# Substitutions in a minibinder against a DUF3006 protein

Our target is a DUF3006 domain-containing protein from Eubacteriales: MAKYQQYESVLLRDGQIGTIVEVFEPDFYLVDIGHSPKDWDNIDITEADILRKATKEELEREYQESMRQLREQGILE

We start from this 69-residue minibinder: MSEEEIKKVVEKLKKTMLDHLDEQFKRNYERLKALAPNLSEEQKTKIVSERLARLFTSKTAQFVKWLRQ

The predicted pose of the binder on its target:
């Protein structure tokens, strides 16, 4: 049984926060990462690539960084 | 943020995504080629295209949700 579920946000070994969009039992995942259209990506990872579930603080930082990048790129005022 | 403002942001997101689409496609294609060397060119193109379309849709929905909070 997979340790993480669809739509959970997780901290990856490389320091990125991602959101699980698909679970392939028992330990493979598709994860969406990135902060703006420039670096959005959907990657294949294994459970070994996941350190733990993301904290609320980490998710807030993702939101703030995403908004900062949208403003920098002129997408958001 | 008003619905009109959100629609304008979504249009800019779409334009920006299109500006980077070639780079994103090439990166994902090369990654898939390394992971699954037995797939045909047509199979790889289809898989990458479908994954990028889903990625754009999911990310746009998340941003709209954020803009409404």
């Amino acid at each position: 049984m997979a340790k993480y579920q669809q739509y959970e946000s997780v901290l990856l070994r490389d320091g990125q926060i991602g959101t699980i969009v698909e679970v392939f039992e028992p330990d493979f995942y598709l994860v969406d990462i990135g902060h703006s259209p420039k670096d959005w990506d959907n990657i294949d990872i294994t459970e070994a690539d996941i350190l733990r579930k993301a904290t609320k603080e980490e998710l807030e930082r993702e939101y703030q960084e995403s908004m900062r990048q949208l403003r920098e790129q002129g997408i958001l005022e | 943020m008003s619905e009109e403002e959100i629609k304008k942001v979504v249009e800019k997101l779409k334009k920006t995504m299109l500006d980077h689409l070639d780079e994103q496609f090439k990166r994902n294609y090369e990654r898939l080629k390394a992971l699954a060397p037995n797939l045909s060119e047509e199979q790889k193109t289809k898989i990458v295209s479908e994954r990028l379309a889903r990625l754009f849709t999911s990310k746009t929905a998340q941003f709209v949700k954020w803009l409404r909070q």

Two binder helices face a site built around a target loop, Gly34 to Trp40. The neighbouring target strands offer acidic side chains, including Glu22, Asp32, Asp41 and Asp44, while Tyr63, Met67, Leu70 and Ile75 of the target form a more hydrophobic surface.

The structures and outcomes I describe are computed, with each effect inferred from a model's assessment of the interface rather than measured. We compare each mutant with the working design, the best sequence up to that point.

## Arg54 to Phe

We begin with Arg54 to Phe, and predicted binding is about the same. This residue on the binder's second helix trades a salt bridge with target Glu22 for packing against target Val21. Perhaps the two are of similar value, or neither matters much. We keep arginine.

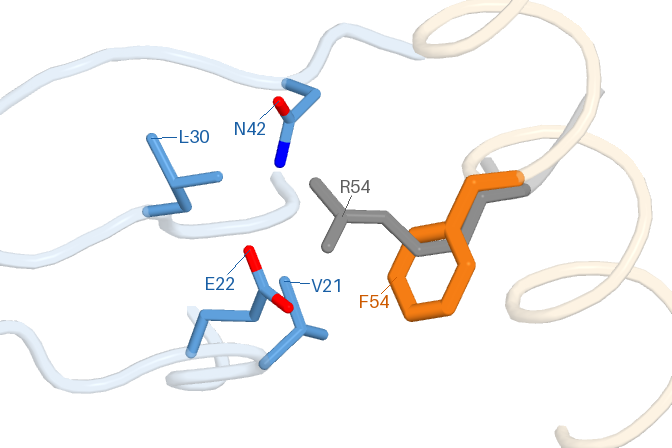
Arg54 to Phe, with the old side chain gray, the new one orange, and target residues, including Val21 and Glu22, blue. Only one of the repeated predictions is pictured each time, with dashes for its possible hydrogen bonds; the text goes by what most predictions agree on, which may be fewer bonds.

## Phe63 to Tyr

Changing binder Phe63 to Tyr gives a better predicted binder. Either ring, on the second helix, lies against target Trp40, Ser66, Met67 and Leu70. Tyrosine adds hydrogen bonds to the target's His35 backbone, Trp40 and Ser66. Its advantage over phenylalanine here may come from engaging polar groups while preserving that packing. We carry Tyr63 forward.

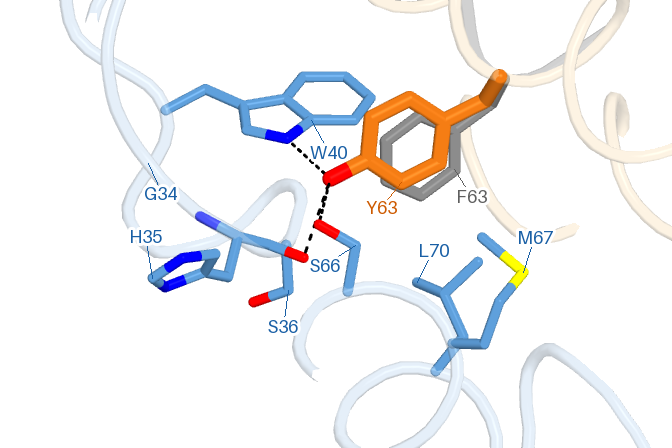
Phe63 to Tyr among target His35, Trp40, Ser66, Met67 and Leu70.

## Met17 to Phe

With Met17 to Phe, predicted affinity is higher. Methionine reaches from the first helix to target Pro37 and Trp40, whereas phenylalanine concentrates on Trp40. Binder Phe56 also regains a contact with that tryptophan. A rigid aromatic ring plausibly suits the indole better than a flexible chain does. Phe17 joins the working design.

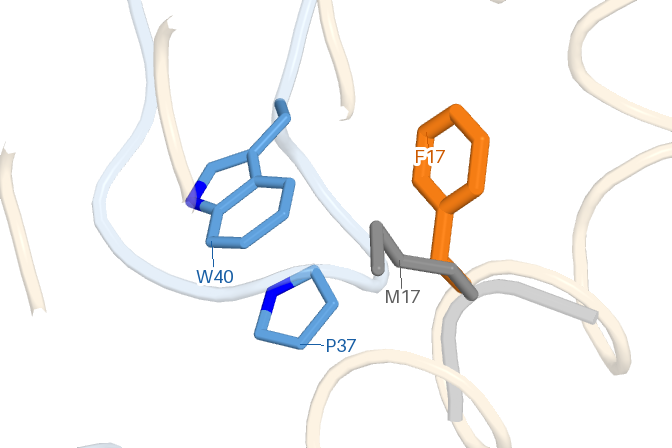
Met17 to Phe beside target Pro37 and Trp40.

## Val9 to Ile

Val9 to Ile leaves predicted binding essentially unchanged. Valine, early in the first helix, only grazes target Ile75 and Leu76. The larger isoleucine settles against Leu76, but binder Thr16 loses its contact with target Ile75, so the changes may cancel. Valine stays.

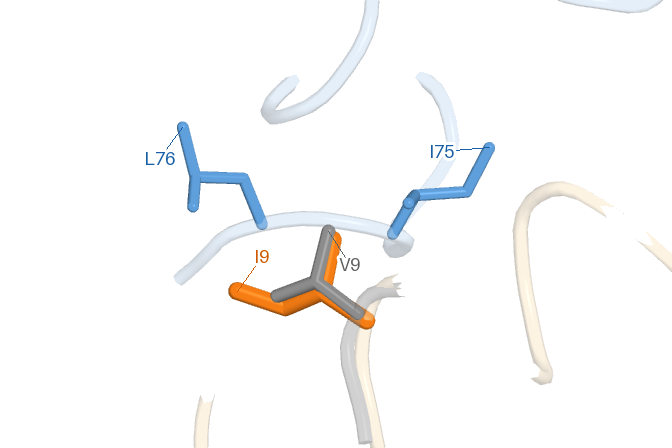
Val9 to Ile near target Ile75 and Leu76.

## Leu13 to Arg

Now take Leu13 to Arg: this mutant is a far poorer predicted binder. From the first helix, leucine nestles among target Pro37, Trp40, Leu70 and Ile75. Arginine keeps those neighbours except Leu70, and binder Tyr63 loses its hydrogen bond to target Trp40. The likely cost is placing a charge, which prefers water, in hydrophobic surroundings. We retain leucine.

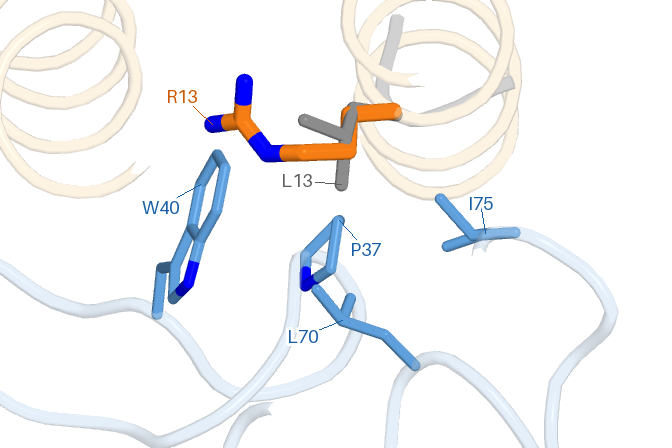
Leu13 to Arg among target Pro37, Trp40, Leu70 and Ile75.

## Arg27 to Asn

Predicted affinity holds steady when we change Arg27 to Asn. Arginine, on the first helix, forms a salt bridge with target Asp41, while the shorter asparagine finds no lasting partner. Binder Arg31 also pairs with that aspartate, which may explain the tolerance. The working design keeps Arg27.

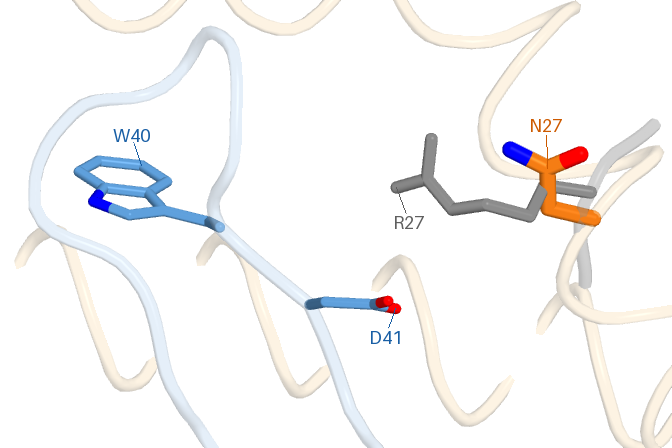
Arg27 to Asn beside target Trp40 and Asp41.

## Trp66 to Leu

Binder Trp66 to Leu makes predicted binding weaker. Near the end of the second helix, tryptophan spreads across the target's Tyr63, Ser66 and Met67. Leucine reaches only the tyrosine, and binder Lys59 loses a hydrogen bond to the backbone of target Ile33. Leucine probably gives up surface coverage without supplying anything in return, so tryptophan remains.

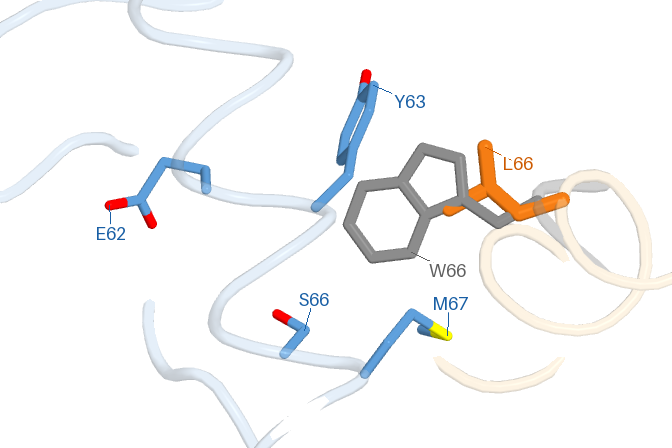
Trp66 to Leu with target Glu62, Tyr63, Ser66 and Met67.

## Gln24 to Lys and Ser58 to Asn

This mutant combines Gln24 to Lys with Ser58 to Asn, and predicted binding is stronger. On the first helix, glutamine hydrogen-bonds to the backbone of target Trp40. Lysine extends that bonding to the backbones of target Pro37 and Lys38, and its ammonium group is a natural partner for carbonyl oxygens.

On the second helix, serine brushes target Asp32, and asparagine only skims target Val21 and Asp32. Elsewhere, binder Leu67 gains contact with target Leu76, and binder Lys59 loses its bond to the target's Ile33 backbone. The lysine is a tempting explanation, but neither substitution is tested alone. We carry both forward.

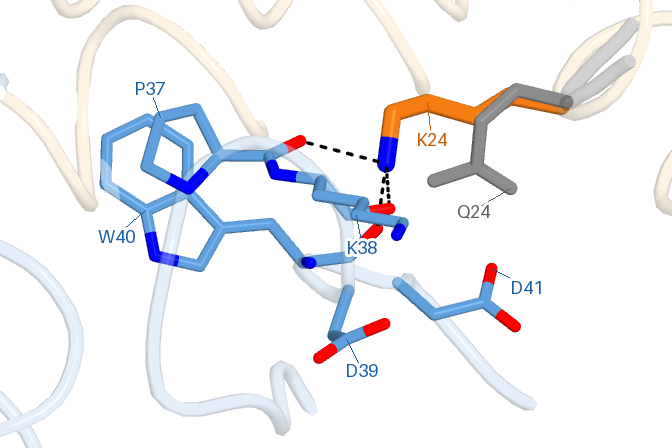
Gln24 to Lys alongside target residues Pro37 through Asp41.

## His20 to Leu

His20 to Leu yields a comparable predicted binder. Both side chains rest against target Lys38 from the first helix, which suggests that this contact does not need histidine's polar ring. We stay with histidine.

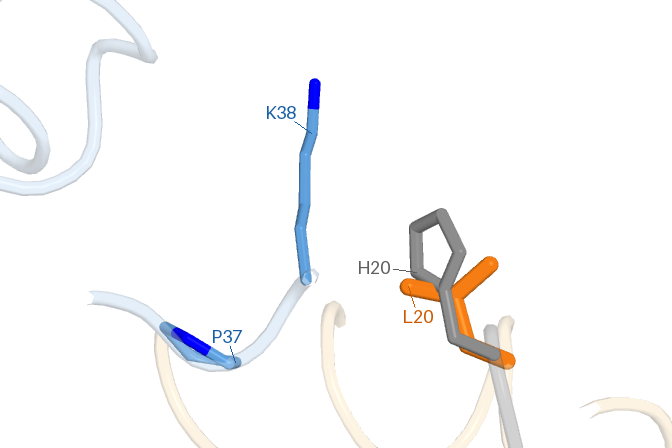
His20 to Leu next to target Pro37 and Lys38.

## Leu55 to Ala and Thr60 to Ile

When Leu55 to Ala accompanies Thr60 to Ile, predicted affinity is much lower. Both sit on the second helix. Leucine lies across target Asp32, Trp40 and Asp41, whereas alanine hardly reaches the target. Position 60 goes from a glancing contact with target Trp40 to packing against it.

Removing leucine may leave a gap, though the isoleucine could also be unfavorable, and we cannot separate the effects. Neither substitution is kept.

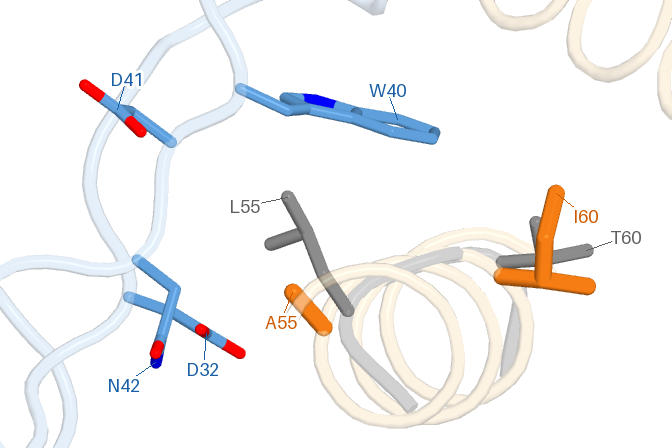
Leu55 to Ala and Thr60 to Ile with target Asp32, Trp40, Asp41 and Asn42.

## Leu35 to Tyr

Leu35 to Tyr makes little difference to predicted binding. Leucine, late in the first helix, leans on target Asp44, while tyrosine makes no consistent contact. A hydrophobic contact with an acidic residue may be worth little to begin with. Leucine stays.

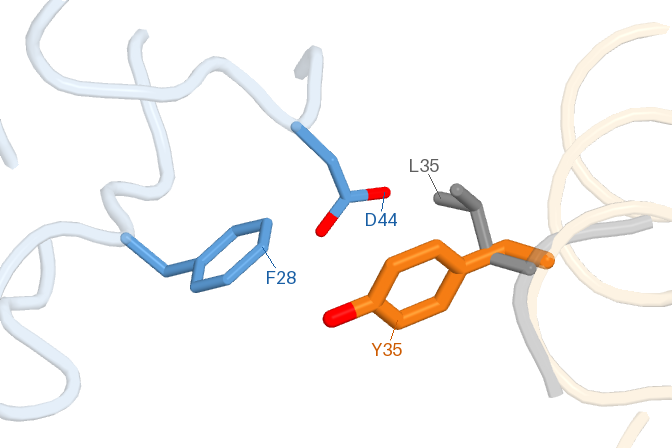
Leu35 to Tyr near target Phe28 and Asp44.

## Lys24 to Tyr

For Lys24 to Tyr, predicted binding is far weaker. Lysine bonds to the target backbone at Pro37, Lys38 and Trp40, but tyrosine does so only at Pro37. Binder Asn28 also loses its hydrogen bond to target Asp41, and binder Phe56 its packing against target Trp40.

I infer that a bulky, neutral ring fits this loop's carbonyls less well than a slender chain with a charged tip. We keep lysine.

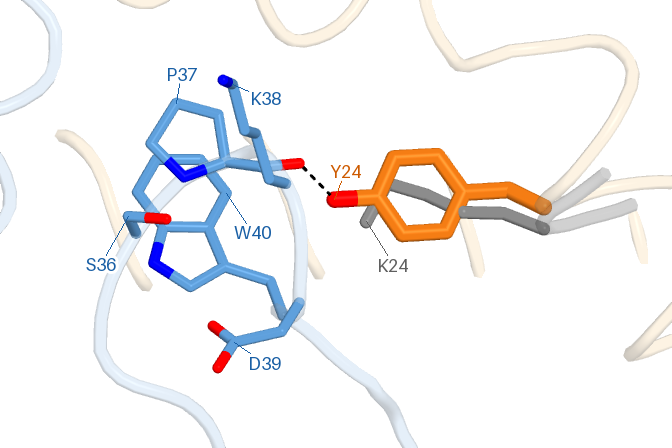
Lys24 to Tyr alongside target residues Ser36 through Trp40.

## Tyr63 to Val and Trp66 to Arg

Pairing Tyr63 to Val with Trp66 to Arg in the binder leaves predicted affinity about level. Valine gives up tyrosine's hydrogen bonds and touches only target Met67 and Leu70. Arginine loses tryptophan's contacts with target Ser66 and Met67, stays against target Tyr63, and adds a salt bridge to target Glu60.

That bridge may offset the losses, along with new contacts from binder Val9 to target Leu76 and from binder Lys12 to the target's Gly74 backbone. The working design is unchanged.

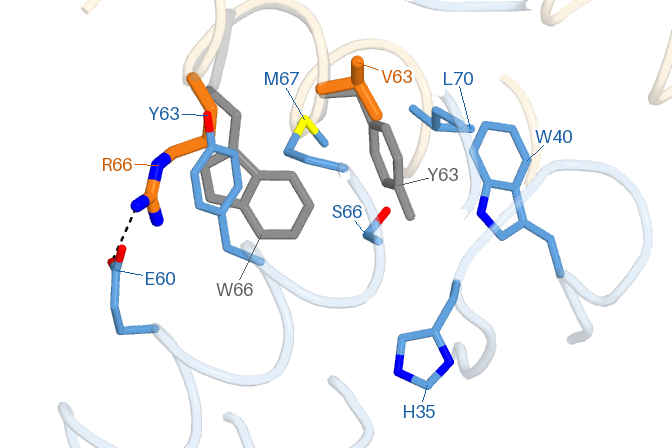
Binder Tyr63 to Val and Trp66 to Arg with target Trp40, Glu60, Tyr63, Met67 and Leu70.

## Tyr63 to Trp

Binder Tyr63 to Trp gives about as good a predicted binder as the working design. Tryptophan makes none of tyrosine's hydrogen bonds, but it keeps the same packing partners and also reaches target Tyr63. So those bonds appear dispensable, perhaps because broader packing can stand in for them. We retain tyrosine.

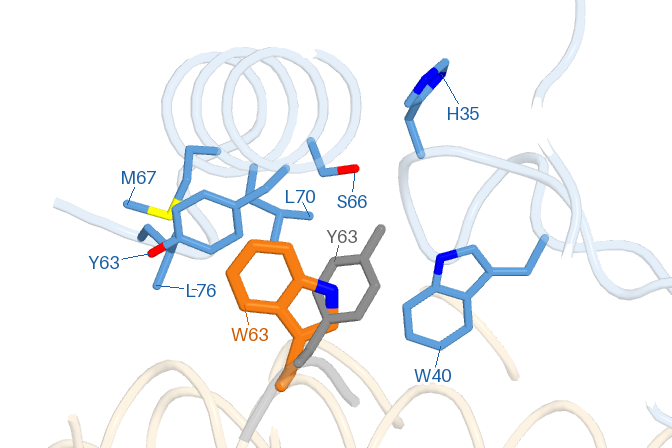
Binder Tyr63 to Trp among target Trp40, Tyr63, Ser66, Met67 and Leu70.

## His20 to Gln

After His20 to Gln, predicted binding is much as before. Histidine's packing against target Lys38 gives way to faint contact with target Pro37 and Lys38. Taken with the leucine mutant, this suggests that position 20 contributes little. Histidine remains.

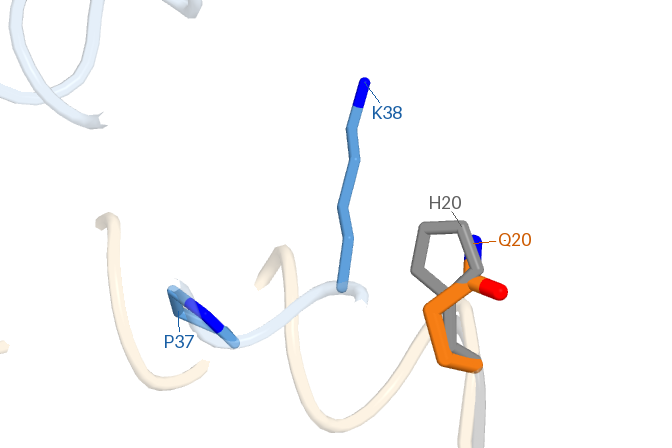
His20 to Gln next to target Pro37 and Lys38.

## Arg31 to Met and Tyr63 to Gln

Together, binder Arg31 to Met and Tyr63 to Gln bring no appreciable change in predicted affinity. On the first helix, methionine gives up arginine's salt bridge to target Asp41 and its bond to the target's Asn42 backbone, and merely grazes target Asp44. Glutamine keeps only a hydrogen bond to target Ser66 and packing against target Leu70.

Binder Arg27 picks up the backbone bond to target Asn42, but the contacts do not fully explain why so much loss is tolerated. We adopt neither substitution.

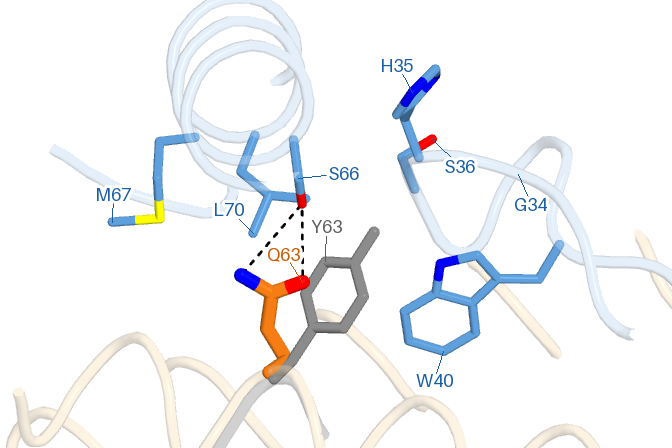
Binder Tyr63 to Gln among target His35, Trp40, Ser66, Met67 and Leu70.

## The resulting design and what the target wants

The best design in the series carries Met17 to Phe, Gln24 to Lys, Ser58 to Asn and Phe63 to Tyr. It is a far better predicted binder than the start, and its interface is modelled with confidence.

Here is its sequence: MSEEEIKKVVEKLKKTFLDHLDEKFKRNYERLKALAPNLSEEQKTKIVSERLARLFTNKTAQYVKWLRQ

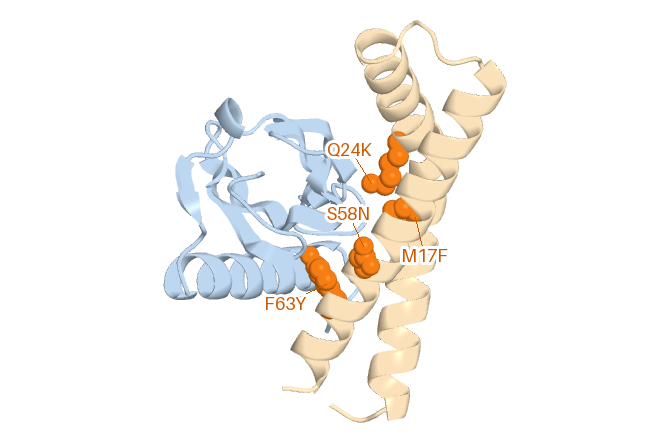
The whole final complex, with the target pale blue, the binder pale orange, and side chains that differ from the start as orange spheres.

So what do the predictions favor? Around target Trp40, they favor hydrophobic side chains: leucine at binder position 13, phenylalanine at 17, and probably leucine at 55, although that position changes only as part of a pair. Facing the backbone of the same loop, they favor a flexible hydrogen-bond donor, lysine, at binder position 24.

Against the target's helix, tyrosine is preferred to phenylalanine at binder position 63, and tryptophan does about as well as tyrosine. Valine and glutamine are tolerated there in their respective double mutants. At binder position 66, broad tryptophan is preferred to leucine, while arginine is accommodated alongside Val63. Binder positions 9, 20, 27, 35 and 54 accept the substitutions tried, even where a salt bridge disappears.

The predictions advise against arginine in the hydrophobic setting of binder position 13, tyrosine at 24, leucine at 66, and alanine at 55 combined with isoleucine at 60.